Researcher: The target is an arylsulfatase regulator from Pseudomonadota, or possibly one domain of it.

Target sequence: MKISSKKRKLAKIIDKGVKQYPNNEHGDIQLLQASYDYMDTFKQLMDSCDQEELNFLCNEHPGLYRFAQMLENMAQGIQSGAISVPKDH

Starting minibinder: MSERIKELLEAFEELVEFIEEDLKKDGYKREKLIKIFSYIFIFIFEKIEENKEGEKIEFDYSDIEDEFENDELKELFFKYFEKFIEMFKK

The two are predicted to dock like this:
């Protein structure tokens, strides 16, 4: 599949960054603490890729997939109503 | 790779702009912004893990009050977490 070098570079940046953190509970927390640094790069990738390209890049880059899954889980939790604003501060 | 992620990213950007504007006059540092987002993401992630069985759990901020470095960050977390959820759930 033909994917531009810019898209591959963005995917590698996230993949390399995420792979610094062990794939366990402690590493997940460390990744969440560091996630701010990768959000803009991930957004650039999402804005430039169609779904087929994203699937391909996630398959090539396990760290990219892990980051995307983390964001999906957060978004799904918020949309499902599992997380809500407390009425009293 | 879903619309949910795109909506989350949009809410994230809006919140960043809101925090930067809100704290401009106090000489706000990027380090504080990053810490606030870290607390928000960790809190959301932990509550999702607690709620995996699909039950609604009443959220009590007292569970995380001791996690904050100081009272200023705690107050900023509560303010911006509420804002973030509002931006996303629209």
């Amino acid at each position: 599949m033909k994917i531009s070098s810019k898209k591959r570079k963005l995917a590698k940046i996230i993949d390399k960054g995420v792979k610094q953190y062990p794939n366990n509970e402690h590493g997940d927390i460390q990744l969440l603490q560091a996630s701010y640094d990768y959000m803009d790069t991930f957004k650039q990738l999402m804005d430039s890729c169609d779904q087929e390209e994203l699937n391909f890049l996630c398959n090539e880059h396990p760290g990219l997939y892990r980051f995307a899954q983390m964001l999906e889980n957060m978004a799904q939790g918020i949309q499902s109503g599992a997380i809500s604003v407390p009425k009293d501060h | 790779m879903s619309e949910r992620i795109k909506e989350l990213l949009e809410a994230f950007e809006e919140l960043v702009e809101f925090i930067e504007e809100d704290l401009k006059k106090d000489g706000y540092k990027r380090e504080k912004l990053i810490k606030i987002f870290s607390y928000i993401f960790i809190f959301i992630f932990e509550k999702i893990e607690e709620n995996k069985e699909g039950e609604k759990i009443e959220f009590d901020y007292s569970d995380i009050e001791d996690e904050f470095e100081n009272d200023e960050l705690k107050e900023l977390f509560f303010k911006y977490f509420e804002k973030f959820i509002e931006m996303f759930k629209k």

Modeller: Every structure and binding effect here is computed, not measured.

Researcher: The first mutant carries Glu7Asp, Phe41Lys and Lys47Glu. Binder Glu7 hydrogen-bonds to target Gln79, Phe41 lies against target Ser35, Met39 and Met74, and Lys47 has no lasting contact. How does it fare?

Modeller: It is predicted to bind worse, so the start remains the working design. Asp7 loses Gln79, and Glu47 meets target Ile83. Lys41 gains hydrogen bonds but leaves Met39, and a charge probably suits this greasy patch poorly.

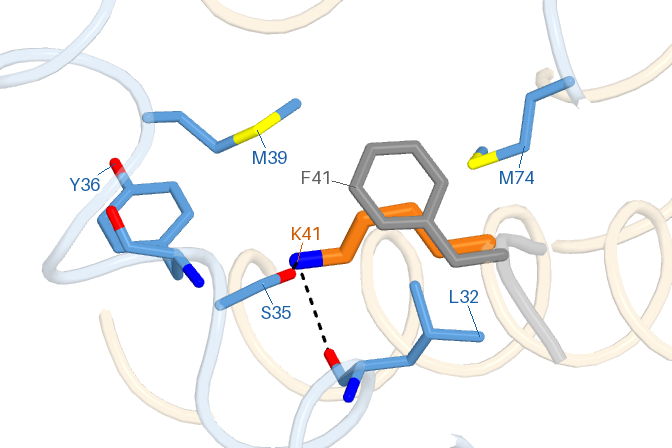
Phe41Lys near target Leu32, Ser35, Met39 and Met74, with the old side chain gray, the new one orange and target residues blue. Dashes in these pictures mark polar contacts in a single prediction; the discussion ignores those that don't recur across predictions.

Researcher: What about Ser2Pro, in the binder's opening loop? The serine hydrogen-bonds to target Glu72.

Modeller: Predicted binding is unchanged, and the edit is dropped. Proline trades that bond for contact with target Gln51, so the bond seems dispensable.

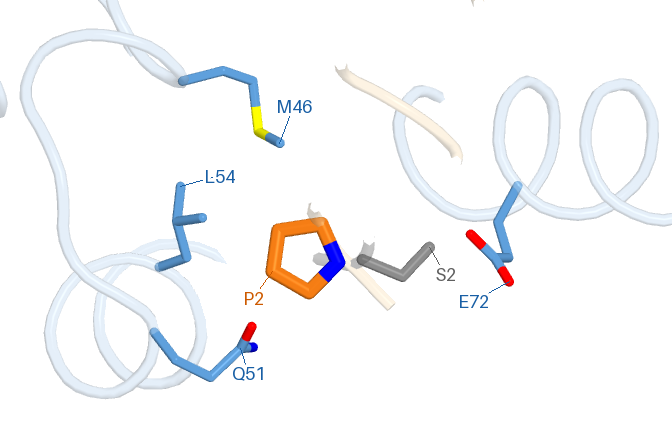
Ser2Pro with target Gln51 and Glu72.

Researcher: Next come Ser2Thr, Lys29Arg, Ile48Phe and Phe88Tyr. Ser2 bonds to target Glu72, and Lys29 has no regular partner. Ile48 touches target Met74, Gly77 and Ile83, and Phe88 covers target Ala75, Ile78 and Gln79.

Modeller: That is a predicted loss. Thr2 keeps its bond, Arg29 stays free, and Tyr88 adds a bond to the Ala75 backbone. Phe48 shifts from Met74 and Ile83 toward target Asn73 and Gln76, so its ring may be too bulky.

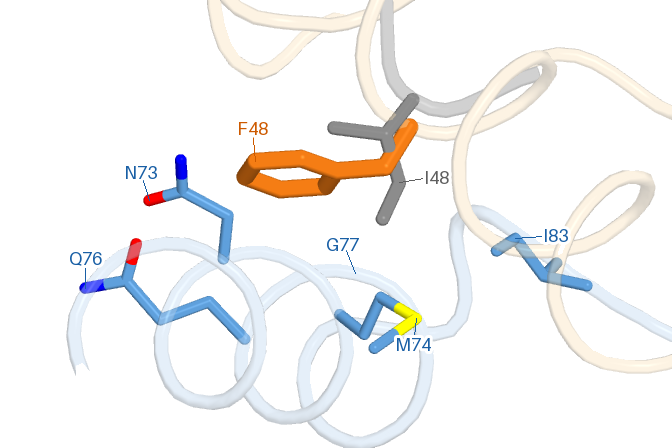
Ile48Phe with target Asn73, Met74, Gln76, Gly77 and Ile83.

Researcher: And Ser2Lys, Arg4Lys, Leu9Met and Phe41Tyr? Ser2 and Arg4 both engage target Glu72, the arginine through a salt bridge while also reaching Ala75, Gln76 and Gln79. Leu9 sits on target Phe42, Lys43 and Met46, and Phe41 in its methionine patch.

Modeller: Predicted affinity decreases sharply. No reliable binding arrangement emerges, so there are no contacts to say which edit is responsible.

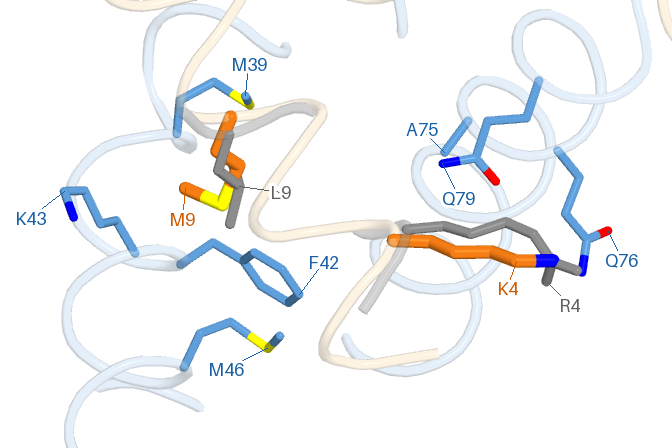
Leu9Met and Arg4Lys with target Phe42, Lys43, Met46, Gln76 and Gln79.

Researcher: Lys56Asn changes a binder loop residue that only grazes target Gly81.

Modeller: The prediction stays level. Asn56 finds no stable partner, and little seems to depend on this position. The start is still the working design.

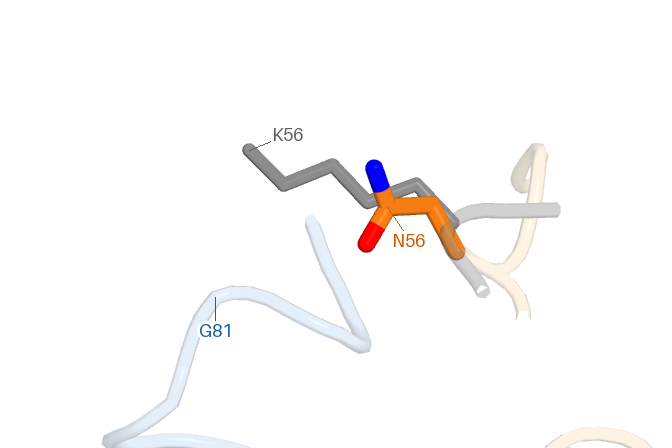
Lys56Asn beside target Gly81.

Researcher: Now Ile5Asp, Asn51Lys and Phe88Trp. Ile5, in the first helix, nestles among target Phe42, Met46, Leu71 and Glu72. Asn51 brushes target Ala82, and Phe88 rests on the Ala75 to Gln79 stretch.

Modeller: The mutant comes out far behind in the prediction, with no trustworthy placement. Burying aspartate in a hydrophobic pocket beside a glutamate is a likely cause, though tryptophan's bulk could contribute.

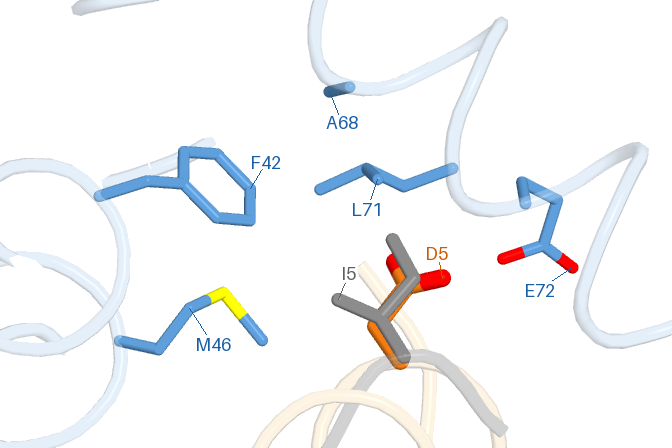
Ile5Asp among target Phe42, Met46, Leu71 and Glu72.

Researcher: What does Val16Ala do? The valine just reaches target Tyr36.

Modeller: It makes no real difference to predicted binding and is not kept. Alanine also skims Tyr36, so the extra methyl groups apparently add little.

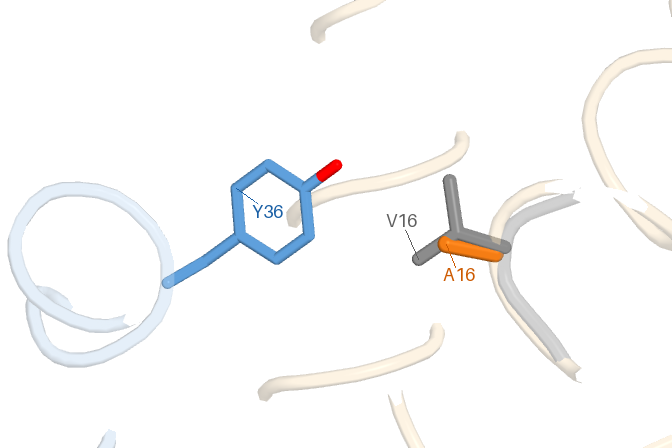
Val16Ala beside target Tyr36.

Researcher: Consider Met1Leu, Ser38Leu, Ile44Met and Lys56Arg. Met1 touches target Leu54 and Ala68, and Ser38 bonds to the backbone of target Gln33. Ile44 contacts target Met74, Ile78 and Ile83, while Lys56 grazes Gly81.

Modeller: Predicted binding is reduced. Leu1 and Met44 keep the same partners, and Arg56 has none. Leu38 cannot make the side-chain hydrogen bond, and binder Glu7 loses its bond to Gln79; either loss might matter.

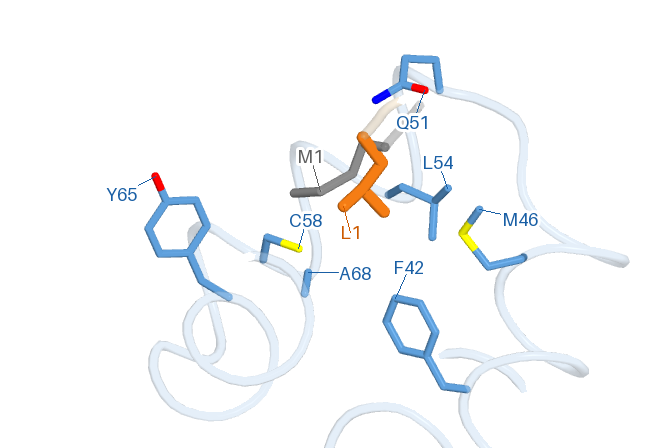
Met1Leu with target Met46, Leu54 and Ala68.

Researcher: How about Ile5Leu, Phe12Tyr, Phe45Tyr and Asn51Ser? Ile5 occupies the pocket at target Phe42, Phe12 touches target Tyr36 and Met39, Phe45 touches target Leu32, and Asn51 brushes Ala82.

Modeller: This is a predicted gain, and it becomes the working design. Leu5 retains Phe42, Met46 and Leu71, Tyr12 keeps its neighbours, and Ser51 is free. Tyr45 spreads onto target Ile29 and Asp28, hydrogen-bonding to the latter. Broader coverage may help, but no single edit can take the credit.

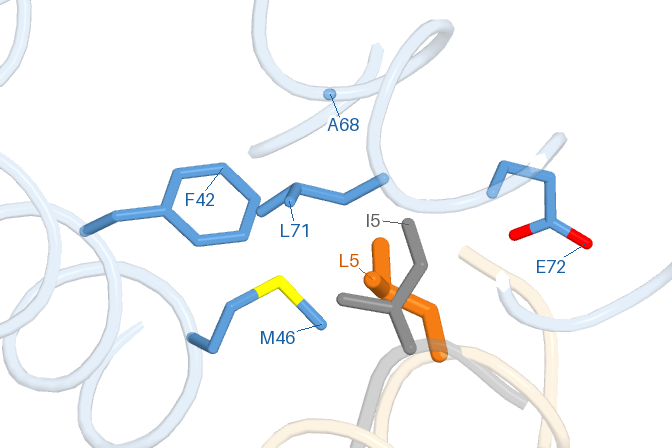
Ile5Leu among target Phe42, Met46, Leu71 and Glu72.

Researcher: Then Ile42Val, in the second helix, where isoleucine meets target Ile29, Leu32 and Gln33?

Modeller: Predicted affinity holds steady, and Ile42 stays. Valine retains only Ile29, and binder Ser38 loses its backbone bond, so this edge appears forgiving.

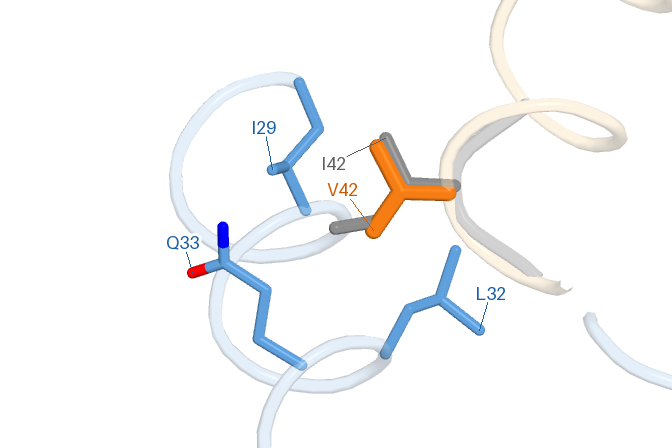
Ile42Val with target Ile29, Leu32 and Gln33.

Researcher: Take Tyr45Phe, Ile48Leu and Lys90Gln. Tyr45 bonds to target Asp28, Ile48 sits on target Met74, Gly77 and Ile83, and Lys90 has no steady partner.

Modeller: There is neither a predicted gain nor a loss, so none is adopted. Leu48 keeps the same neighbours, and Gln90 remains free. Phe45 still covers Asp28, Ile29 and Leu32 without the bond, suggesting that the ring matters more than the hydroxyl.

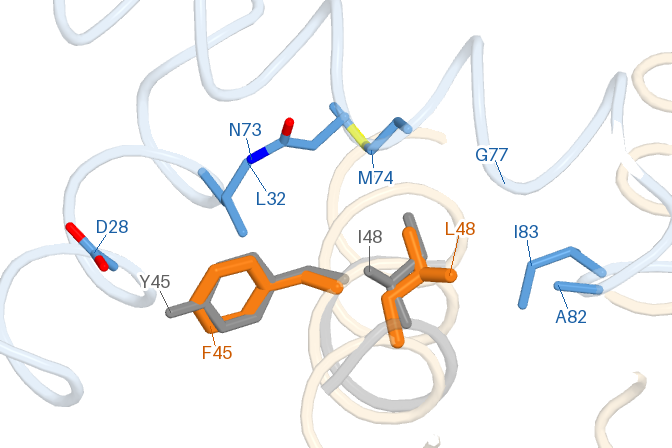
Ile48Leu and Tyr45Phe with target Asp28, Leu32, Met74, Gly77 and Ile83.

Researcher: What of Leu5Phe, Ile42Val and Phe88Tyr? Leu5 fills the pocket of target Phe42, Met46 and Leu71. Ile42 lies by target Leu32, and Phe88 by target Ala75 and Ile78.

Modeller: It is predicted to bind much worse. Phe5 still reaches the pocket and adds Glu72, Val42 keeps its partners, and Tyr88 bonds to the Ala75 backbone. Since Val42 alone is neutral, I suspect crowding at 5 or the hydroxyl at 88, though the contacts do not settle it.

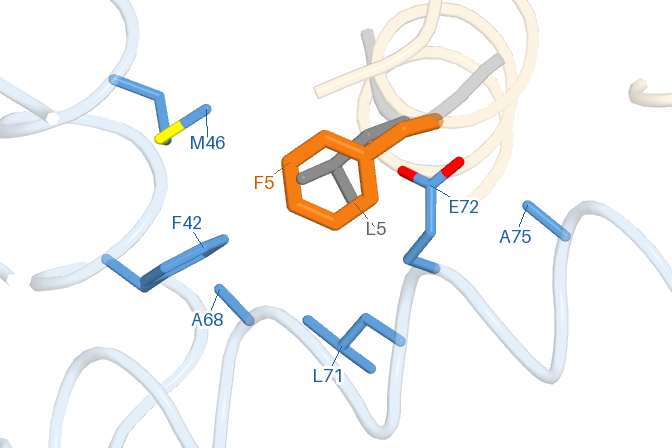
Leu5Phe among target Phe42, Met46, Leu71 and Glu72.

Researcher: Another mutant combines Ser2Thr, Leu5Glu, Tyr61Phe and Phe78Ile. Ser2 bonds to target Glu72, Leu5 is in its pocket, Tyr61 touches target Pro86, and Phe78 has no lasting target contact.

Modeller: The predicted loss is large. Thr2 keeps its bond, Phe61 only skims target Val85, and Ile78 of the binder makes no contact. Glu5 abandons the hydrophobic residues and sits near Glu72, like charge against like, which is probably the main cost.

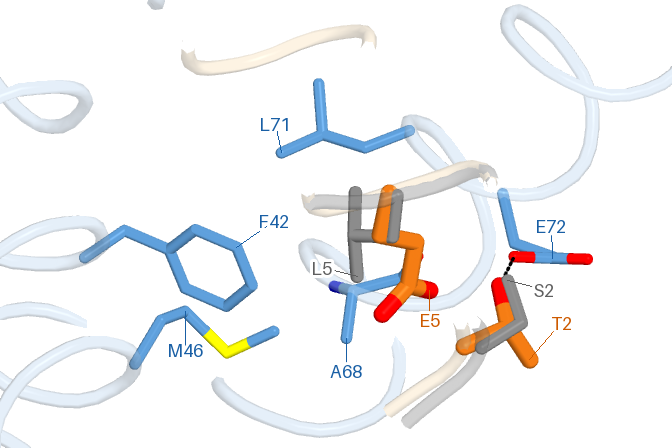
Leu5Glu and Ser2Thr with target Phe42, Met46, Leu71 and Glu72.

Researcher: And Met1Leu, Arg4Thr, Tyr12Ala and Ile44Arg? On the target, Met1 now touches Met46, Gln51, Leu54 and Ala68, and Arg4 touches Gln76 and Gln79. Tyr12 covers Tyr36 and Met39, and Ile44 covers Met74 and Ile83.

Modeller: Predicted binding is greatly reduced, and the model finds no convincing complex. Removing a ring at 12 and placing a charge on the hydrophobic patch at 44 are both plausible causes.

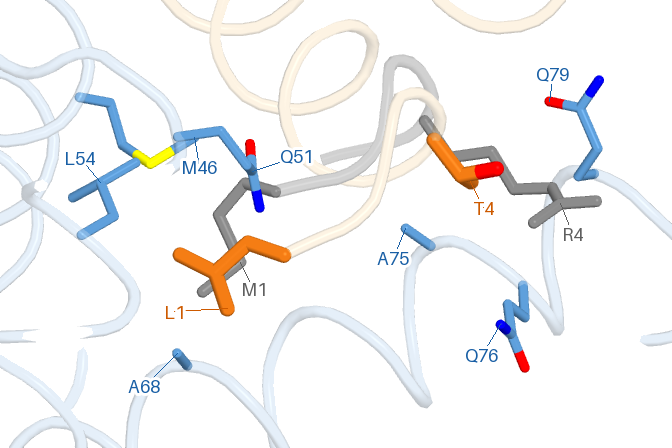
Met1Leu and Arg4Thr with target Leu54, Ala68, Gln76 and Gln79.

Researcher: Next are Arg4Val, Ser38Asn and Glu82Lys. Arg4 leans on target Gln76 and Gln79, Ser38 bonds to the target Gln33 backbone, and Glu82 touches target Val85.

Modeller: The mutant comes out ahead in the prediction and is the new working design. Val4 adds target Ala75, Lys82 keeps Val85, and binder Tyr12 gains a bond to target Asp40. Asn38 bonds to the backbone at target Gln33, Ser35 and Tyr36. Its amide can both donate and accept hydrogen bonds, which may explain the gain, although it is not tested alone.

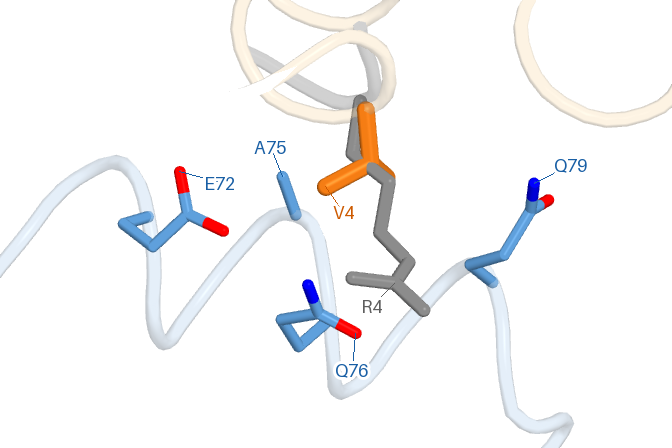
Arg4Val with target Ala75, Gln76 and Gln79.

Researcher: What happens with Met1Tyr, Ser2His and Ile34Trp? Their present target partners are Ala68, Glu72 and Tyr36, respectively.

Modeller: It falls far behind in the prediction. Tyr1 moves to target Tyr65, His2 loses the Glu72 bond, and Trp34 stays on Tyr36. Binder Tyr12 also loses Asp40, so the larger side chains may displace the first helix.

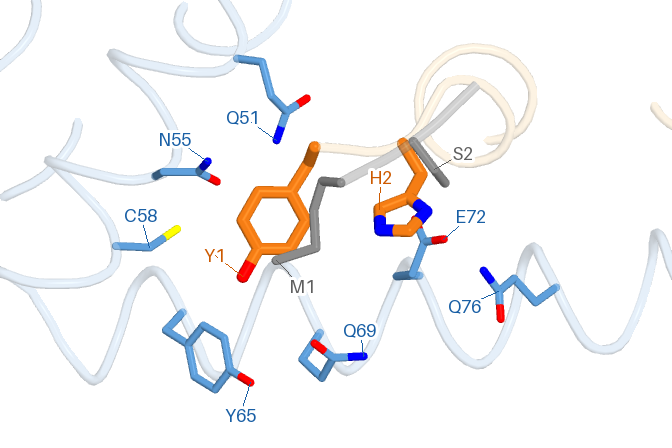
Met1Tyr and Ser2His with target Gln51, Tyr65 and Glu72.

Researcher: And Glu7Arg? The glutamate now makes only marginal contact with target Gln79.

Modeller: Predicted affinity increases, and the edit is carried forward. Arg7 hydrogen-bonds to Gln79, probably helped by its long reach, while binder Phe88 regains Gln79 and Leu8 regains target Leu71. As the only edit, it earns the credit.

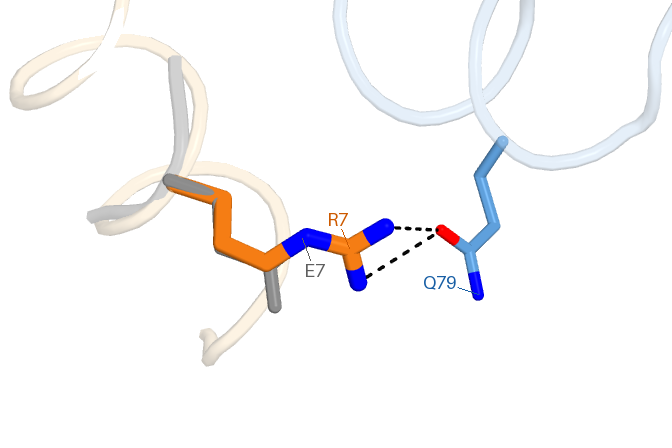
Glu7Arg beside target Gln79.

Researcher: Which design is best overall?

Modeller: That one, which is predicted to bind far better than the start. It carries Arg4Val, Ile5Leu, Glu7Arg, Phe12Tyr, Ser38Asn, Phe45Tyr, Asn51Ser and Glu82Lys.

Final sequence: MSEVLKRLLEAYEELVEFIEEDLKKDGYKREKLIKIFNYIFIFIYEKIEESKEGEKIEFDYSDIEDEFENDELKELFFKYFKKFIEMFKK

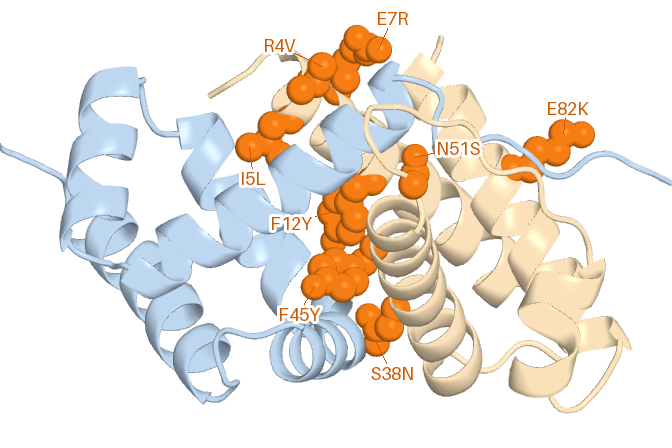
The final complex, with the target pale blue, the binder pale orange and side chains that differ from the start as orange spheres.

Researcher: So what does this target want from a binder?

Modeller: The predictions favor a hydrophobic core of well-matched sizes. Binder position 5 suits leucine or isoleucine against target Phe42 and Leu71, supported by Leu8 and Leu9. Phe41 covers target Met39 and Met74, aliphatic residues at 44 and 48 cover Met74 and Ile83, and Phe88 covers Ala75 and Ile78. Aromatic rings suit 12 and 45.

Around that core, they favor arginine at 7 for target Gln79 and, less certainly, asparagine at 38 for the backbone from Gln33 to Tyr36. Positions 16, 42 and 56 tolerate smaller side chains.

They disfavor charges at 5, 41 and 44, and larger rings at 1, 5, 48 and 88, though those warnings all come from mutants with several edits.